# Reading the interface of a minibinder against a prephenate/arogenate dehydrogenase

A cysteine lay on a helix of the target, among nonpolar side chains, with acidic and basic residues on either side. This was the site faced by a 70-residue minibinder, and the target was a prephenate/arogenate dehydrogenase domain-containing protein from Alphaproteobacteria.

Target sequence: MKTKQTFGIIGIGAFGEFMLKHVTPYFDVRIYDAFKNLDEVEATYHLTVTSLEDVSKCDIVVFAVPVKELEKTVASVVPFLKAGQLVIDLCSVKCKPVEILKRLIPAGVDAVSLHPLFGPQSGKNGISGLNVTVCNVSGDRAPCIIAFLKDKLSLNIFETTPENHDQEMAYVQGLTHMIAKVFVRMDVPDIHQQTKTYAHLNDMVELIRYDSEELFLAIQRDNPYVRETTEKFFAAVKALEEKLNAASNQ

Starting binder: GEIPLSLLSRTLRHLVEMAREMARERGVPFDQDDFLFNYLLNPPPTTEEERRRFVRDFVREKRAEERRRR

All structures here were computed, and every gain, loss or neutral effect was an estimate rather than a measurement.

In the starting model, the binder's second helix set L36, Y39 and L40 against that cysteine, C144, while the binder's N-terminal loop ran beside target P143, I146 and A147. Each candidate carried one or two mutations in the binder and was compared with the parent, the best design up to that point.

## 1. I3->W and L41->I

With I3->W and L41->I, the predicted hold on the target loosened. In the N-terminal loop, I3 had rested against target P143, I146 and A147; tryptophan left this nonpolar patch and only grazed target E159. I41, in the second helix, still met target F27. The contacts pointed to position 3 as the likelier cause, although neither mutation was tested alone. The parent was kept.

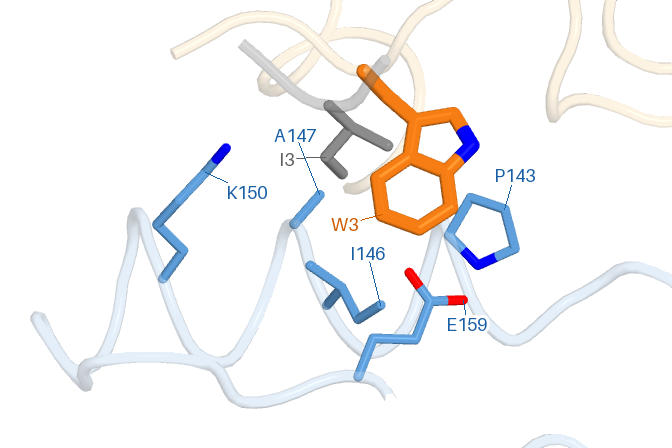
I3->W near target P143, I146, A147 and E159, with the old side chain gray, the new one orange and target residues blue. Only one of the repeated predictions is pictured each time, with dashes for its possible hydrogen bonds; some don't hold up in repeat predictions, and the text doesn't count them.

## 2. L36->W

L36->W was expected to lower affinity sharply. Leucine in the second helix had lain against target C144, whereas the tryptophan variant could not be placed reliably on the target. The double ring was probably too large for the space beside the target helix, and the mutation was dropped.

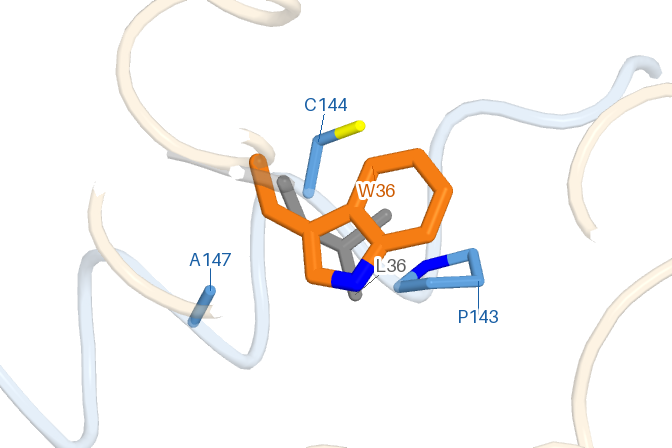
L36->W beside target P143, C144 and A147.

## 3. L12->A and L40->A

When L12->A and L40->A were introduced, predicted binding weakened greatly. L12, in the first helix, had touched target D140, and L40, in the second, had reached target I60, C144 and I145. No dependable binding arrangement remained. Alanine could not fill the space of either leucine, and the loss at the nonpolar patch around position 40 plausibly mattered more. Neither was retained.

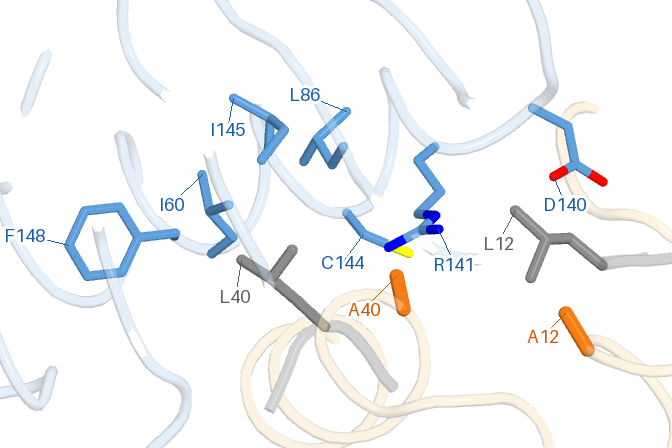
L40->A and L12->A among target I60, D140, C144 and I145.

## 4. S9->I and P44->Q

S9->I with P44->Q severely weakened the modelled interaction. Both sat in binder loops: S9 had hydrogen-bonded to target D140, and P44 had lain against target G84 and R141. Isoleucine removed the hydroxyl and glutamine replaced a rigid ring with a flexible chain, but the new complex was too uncertain to show which mattered. The parent stood.

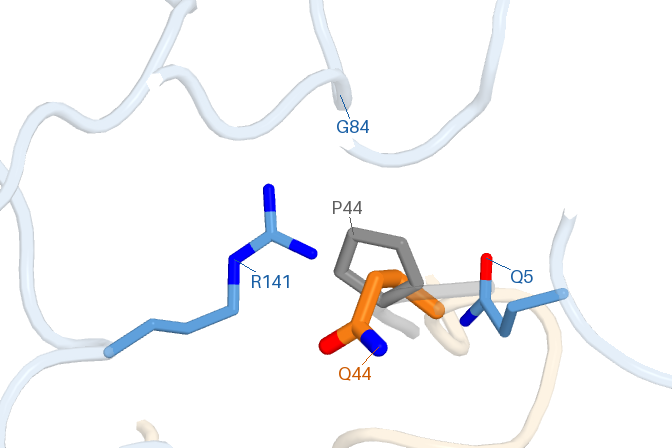
P44->Q near target Q5, G84 and R141.

## 5. D34->T and L36->W

For D34->T with L36->W, predicted binding deteriorated badly. In the second helix, D34 had only brushed target D151, while L36 had met target C144. The variant had no trustworthy placement. Since L36->W had done the same alone, the threonine evidently offered no rescue, and the pair was discarded.

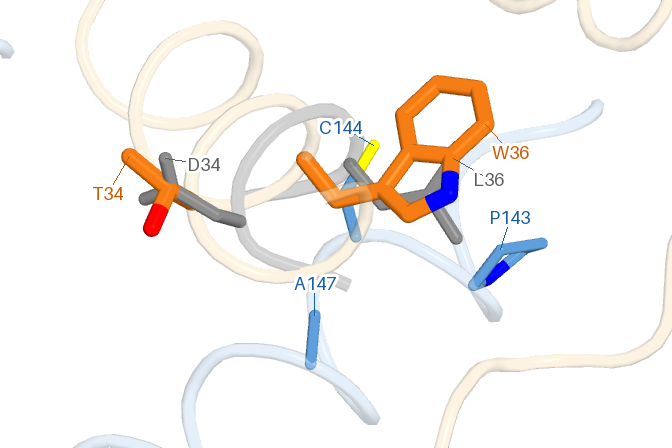
L36->W and D34->T, with target P143, C144 and A147.

## 6. L7->K and P44->Y

The candidate with L7->K and P44->Y was predicted to be an improved binder. L7, in the N-terminal loop, had made only glancing contact with target P143 and E159; lysine formed a salt bridge with E159. Y44 kept proline's contacts with target G84 and R141, offering them a broader ring, while binder L12 eased away from target D140.

The charge pair, the aromatic surface or both could have supplied the gain. This candidate became the parent.

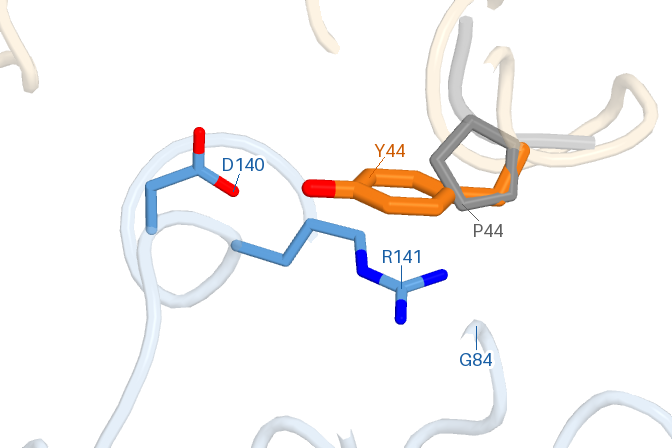
P44->Y beside target G84, D140 and R141.

## 7. L36->F and F37->M

With L36->F and F37->M, the computed hold on the target was essentially unchanged. F36 met target P143 and C144 as leucine had, suggesting room for a single ring. M37 kept target K152 but lost phenylalanine's contacts with Y26 and F148.

Elsewhere, binder L41 reached target F148 and binder L12 reached P143, while the N-terminal loop lost its hydrogen bonds to target K150 and D140. These shifts may have offset one another, and the parent was kept.

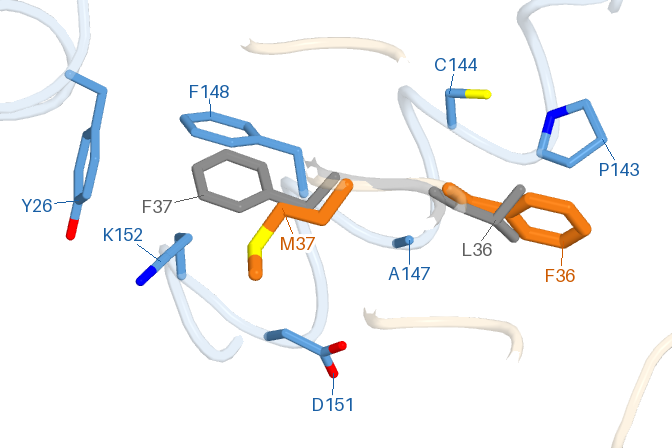
F37->M and L36->F against target Y26, P143, C144, F148 and K152.

## 8. D34->E and L40->Q

D34->E with L40->Q was expected to reduce affinity substantially. D34 was marginal to the interface, but the parent's L40 sat among target I60, C144, I145 and F148. The variant gave no credible complex. Glutamine was the stronger suspect, because an amide would find few hydrogen-bonding partners among those side chains. Both mutations were dropped.

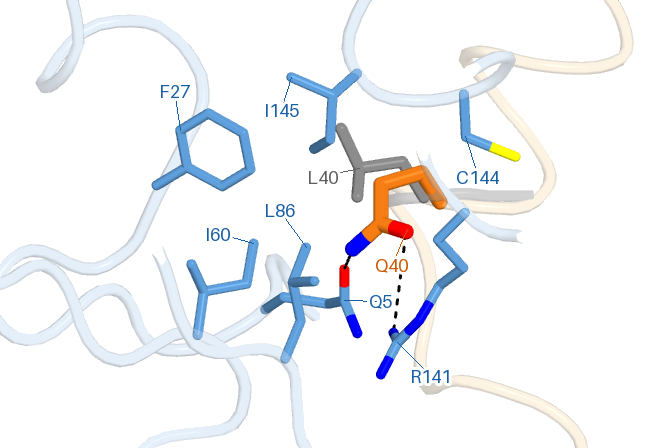
L40->Q near target I60, C144 and I145.

## 9. F37->W and Y39->D

Once F37->W and Y39->D were introduced, predicted binding fell steeply. W37 retained target Y26, F148 and K152 and added F27 and A147. D39, also in the second helix, exchanged tyrosine's contact with target C144 for a salt bridge to target K2. Binder L40 lost target I145, and binder Y44 lost target G84.

The new contacts may have come at the price of a poorer fit around the cysteine. The parent stood.

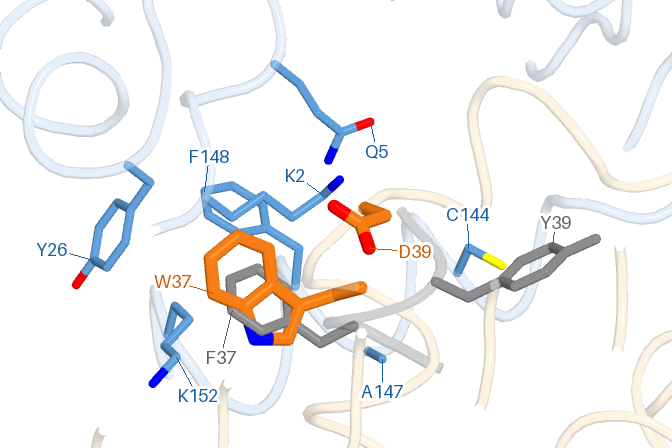
F37->W and Y39->D with target K2, Y26, C144, F148 and K152.

## 10. D34->H and L41->Y

D34->H with L41->Y markedly weakened the computed interaction. H34 stayed peripheral, skimming target D151 and K152. Y41 gave up leucine's contact with target F27 and lay against K4 and Y26 instead. The rigid ring may have been unable to occupy leucine's place, although the histidine's share was unknown. Neither was carried forward.

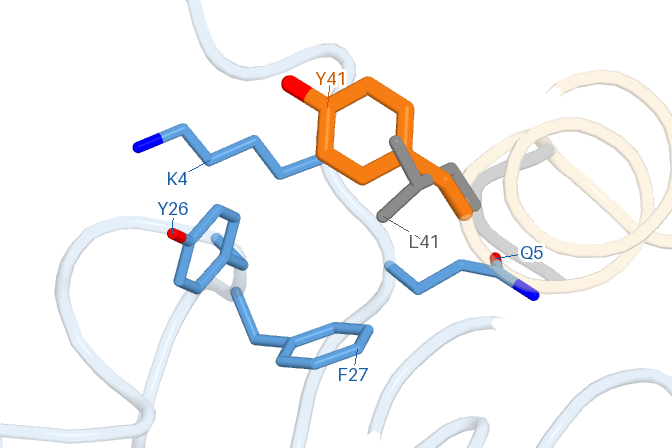
L41->Y among target K4, Q5, Y26 and F27.

## 11. L12->G and Y44->R

For L12->G with Y44->R, modelled binding deteriorated greatly. L12 had only lightly touched target D140 and C144, while Y44 had covered target G84 and R141. The variant's position on the target was unresolved. Glycine could have destabilized the first helix, and arginine could have been repelled by target R141. The pair was rejected.

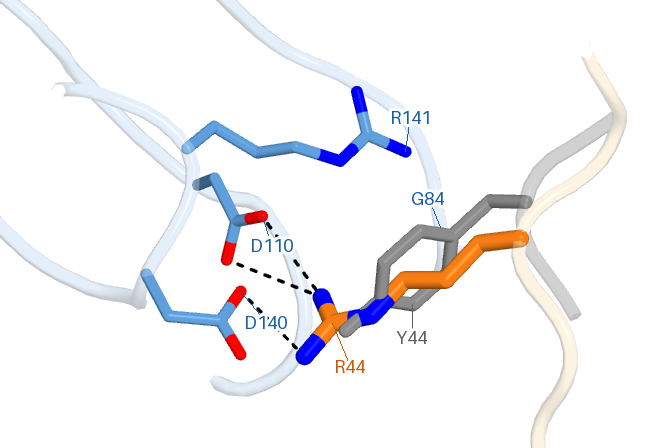
Y44->R near target G84, D110, D140 and R141.

## 12. L40->K and Y44->F

The candidate with L40->K and Y44->F was predicted to be a severely impaired binder. No reliable complex emerged. Lysine brought a charge to the position facing target I60, C144, I145 and F148, whereas phenylalanine removed only a hydroxyl beside target G84 and R141. The cost of burying a charge seemed the likelier explanation. The parent was kept.

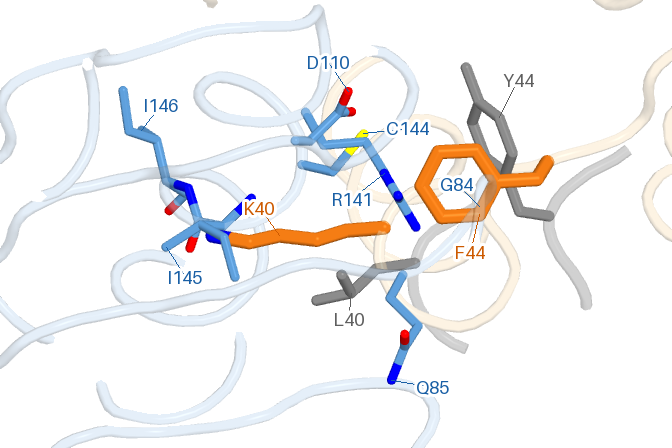
Y44->F and L40->K, laid onto the parent's pose, near target G84, R141, C144 and I145.

## 13. L36->E and L40->V

With L36->E and L40->V, the predicted hold loosened drastically. Both leucines had met target C144, and without them the binder found no convincing placement. Glutamate put a charge where leucine had faced target P143 and C144. Valine stayed nonpolar, but was shorter and less favorable in a helix. Either could have been responsible, and both were discarded.

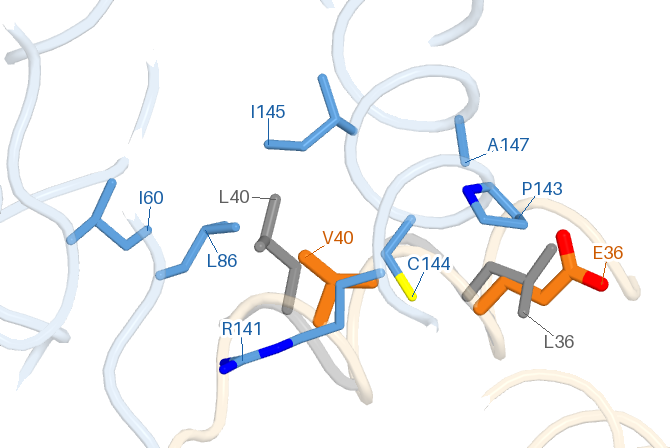
L40->V and L36->E, laid onto the parent's pose, near target I60, P143, C144 and I145.

## 14. E2->K and L41->F

E2->K with L41->F was expected to lower affinity considerably. Position 2, in the N-terminal loop, just skirted target K150 before and after. F41 kept target F27 and added Q5, so the contacts did not explain the loss. Like charges near K150 or an awkward ring at position 41 were possibilities. The parent stood.

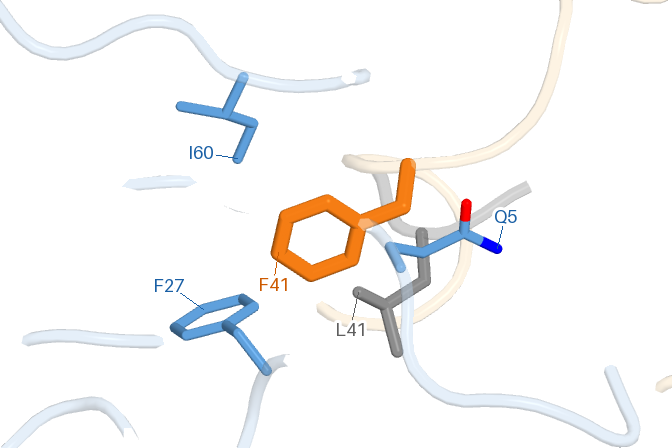
L41->F beside target Q5, F27 and I60, with the old binder laid onto the new pose.

## 15. L41->M

When L41->M was introduced, predicted binding improved. Leucine had touched target F27; methionine reached both Y26 and F27. Its flexible, unbranched chain could probably settle against the two rings in a way that leucine, isoleucine, phenylalanine and tyrosine had not. Here the gain belonged to a single mutation, and the candidate became the parent.

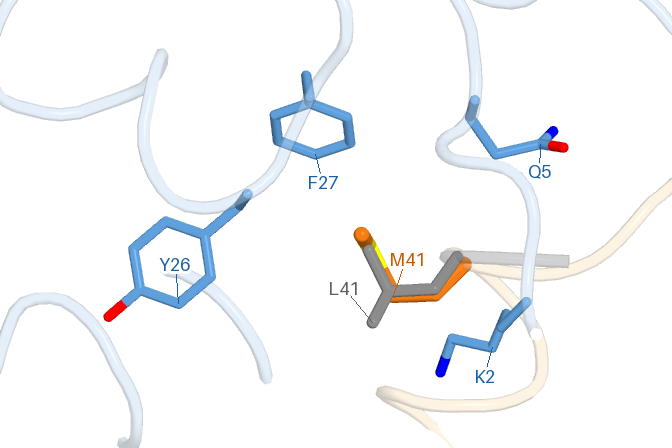
L41->M beside target K2, Q5, Y26 and F27.

## 16. D33->N and F37->Y

D33->N with F37->Y strengthened the modelled interaction. D33, in the second helix, had formed a salt bridge with target K150 but also sat close to the like-charged D151. Asparagine gave up the bridge and hydrogen-bonded to D151. Y37 kept the contacts with target F148 and K152. Binder I3 regained target A147, while binder S9 lost its hydrogen bond to target D140.

Relief of repulsion was an attractive explanation, but the tyrosine's contribution could not be separated. Both mutations passed into the new parent.

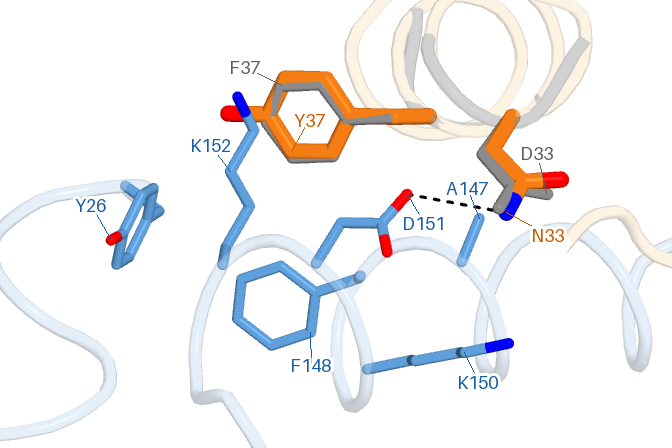
F37->Y and D33->N with target F148, K150, D151 and K152.

## 17. L12->Q

For L12->Q, predicted binding declined. Leucine had made little contact with target D140 and C144, whereas glutamine lay against D140 and hydrogen-bonded to its backbone. Binder S9 also recovered its bond to D140, but binder Y39 lost target R141.

The added hydrogen bonds apparently did not repay that loss, or perhaps the loss of leucine's support for the binder's own fold. The parent was kept.

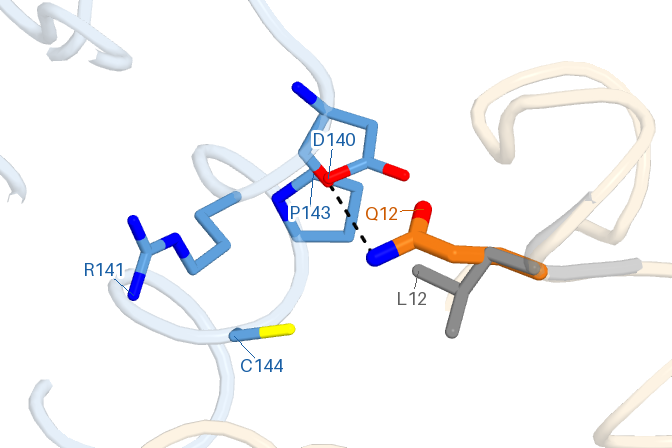
L12->Q near target D140, R141, P143 and C144.

## 18. F58->Y and R67->E

The candidate with F58->Y and R67->E was predicted to be an equivalent binder. Both positions lay in the third helix and had no sustained contact with the target before or after, which fitted the neutral result. Neither mutation was retained.

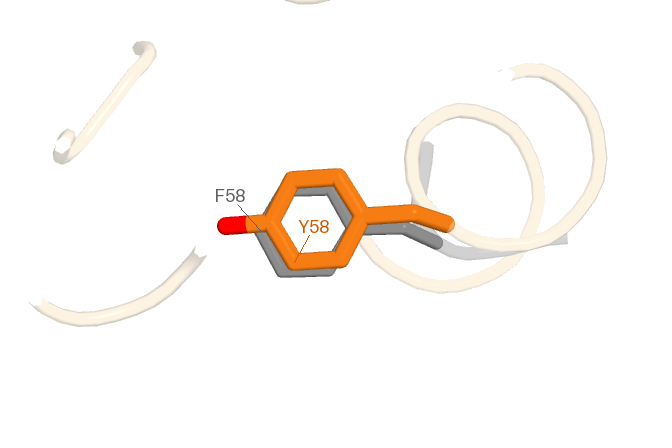
F58->Y, with no target residue close enough to be drawn.

## The resulting design

Candidate 16 was the best overall, carrying L7->K, D33->N, F37->Y, L41->M and P44->Y. It was predicted to bind far better than the starting design, with a confidently modelled interface.

Final binder: GEIPLSKLSRTLRHLVEMAREMARERGVPFDQNDFLYNYLMNPYPTTEEERRRFVRDFVREKRAEERRRR

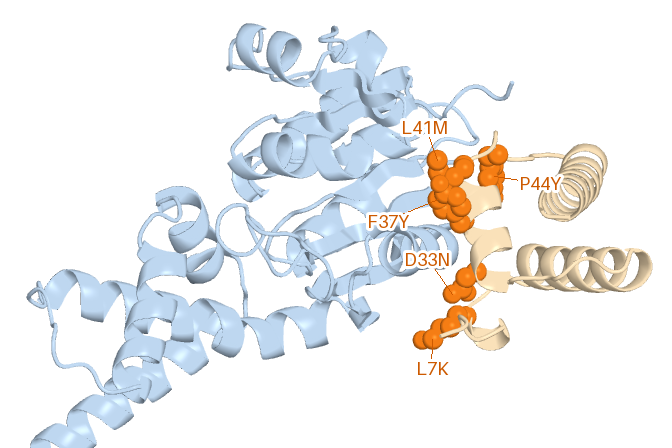
The whole final complex, with the target pale blue, the binder pale orange and side chains that differ from the start as orange spheres.

## What the predictions favored

The binder's second helix carried the center of the interface. The predictions favored leucine at position 40 against target C144, I145 and F148; alanine, valine, glutamine and lysine there all accompanied large losses, though always with a second mutation. Position 36 suited leucine or, in one pairing, phenylalanine, but not tryptophan. Y39 covered target R141 and C144, Y37 met target F148 and K152, and flexible methionine was preferred at position 41 beside target Y26 and F27.

Around this center, the favored binder had compact, nonpolar I3 against target P143, I146 and A147, neutral N33 bonded to target D151, and Y44 against target G84 and R141, with a hydrogen bond to D140 in the final model. K7 was also retained, although its salt bridge to target E159 was not among the final contacts.

The predictions argued against charged or polar side chains facing target C144, rings at binder position 41, and replacing binder L12 for the sake of a hydrogen bond. Added contacts did not guarantee better predicted binding, particularly when existing packing was given up to make them.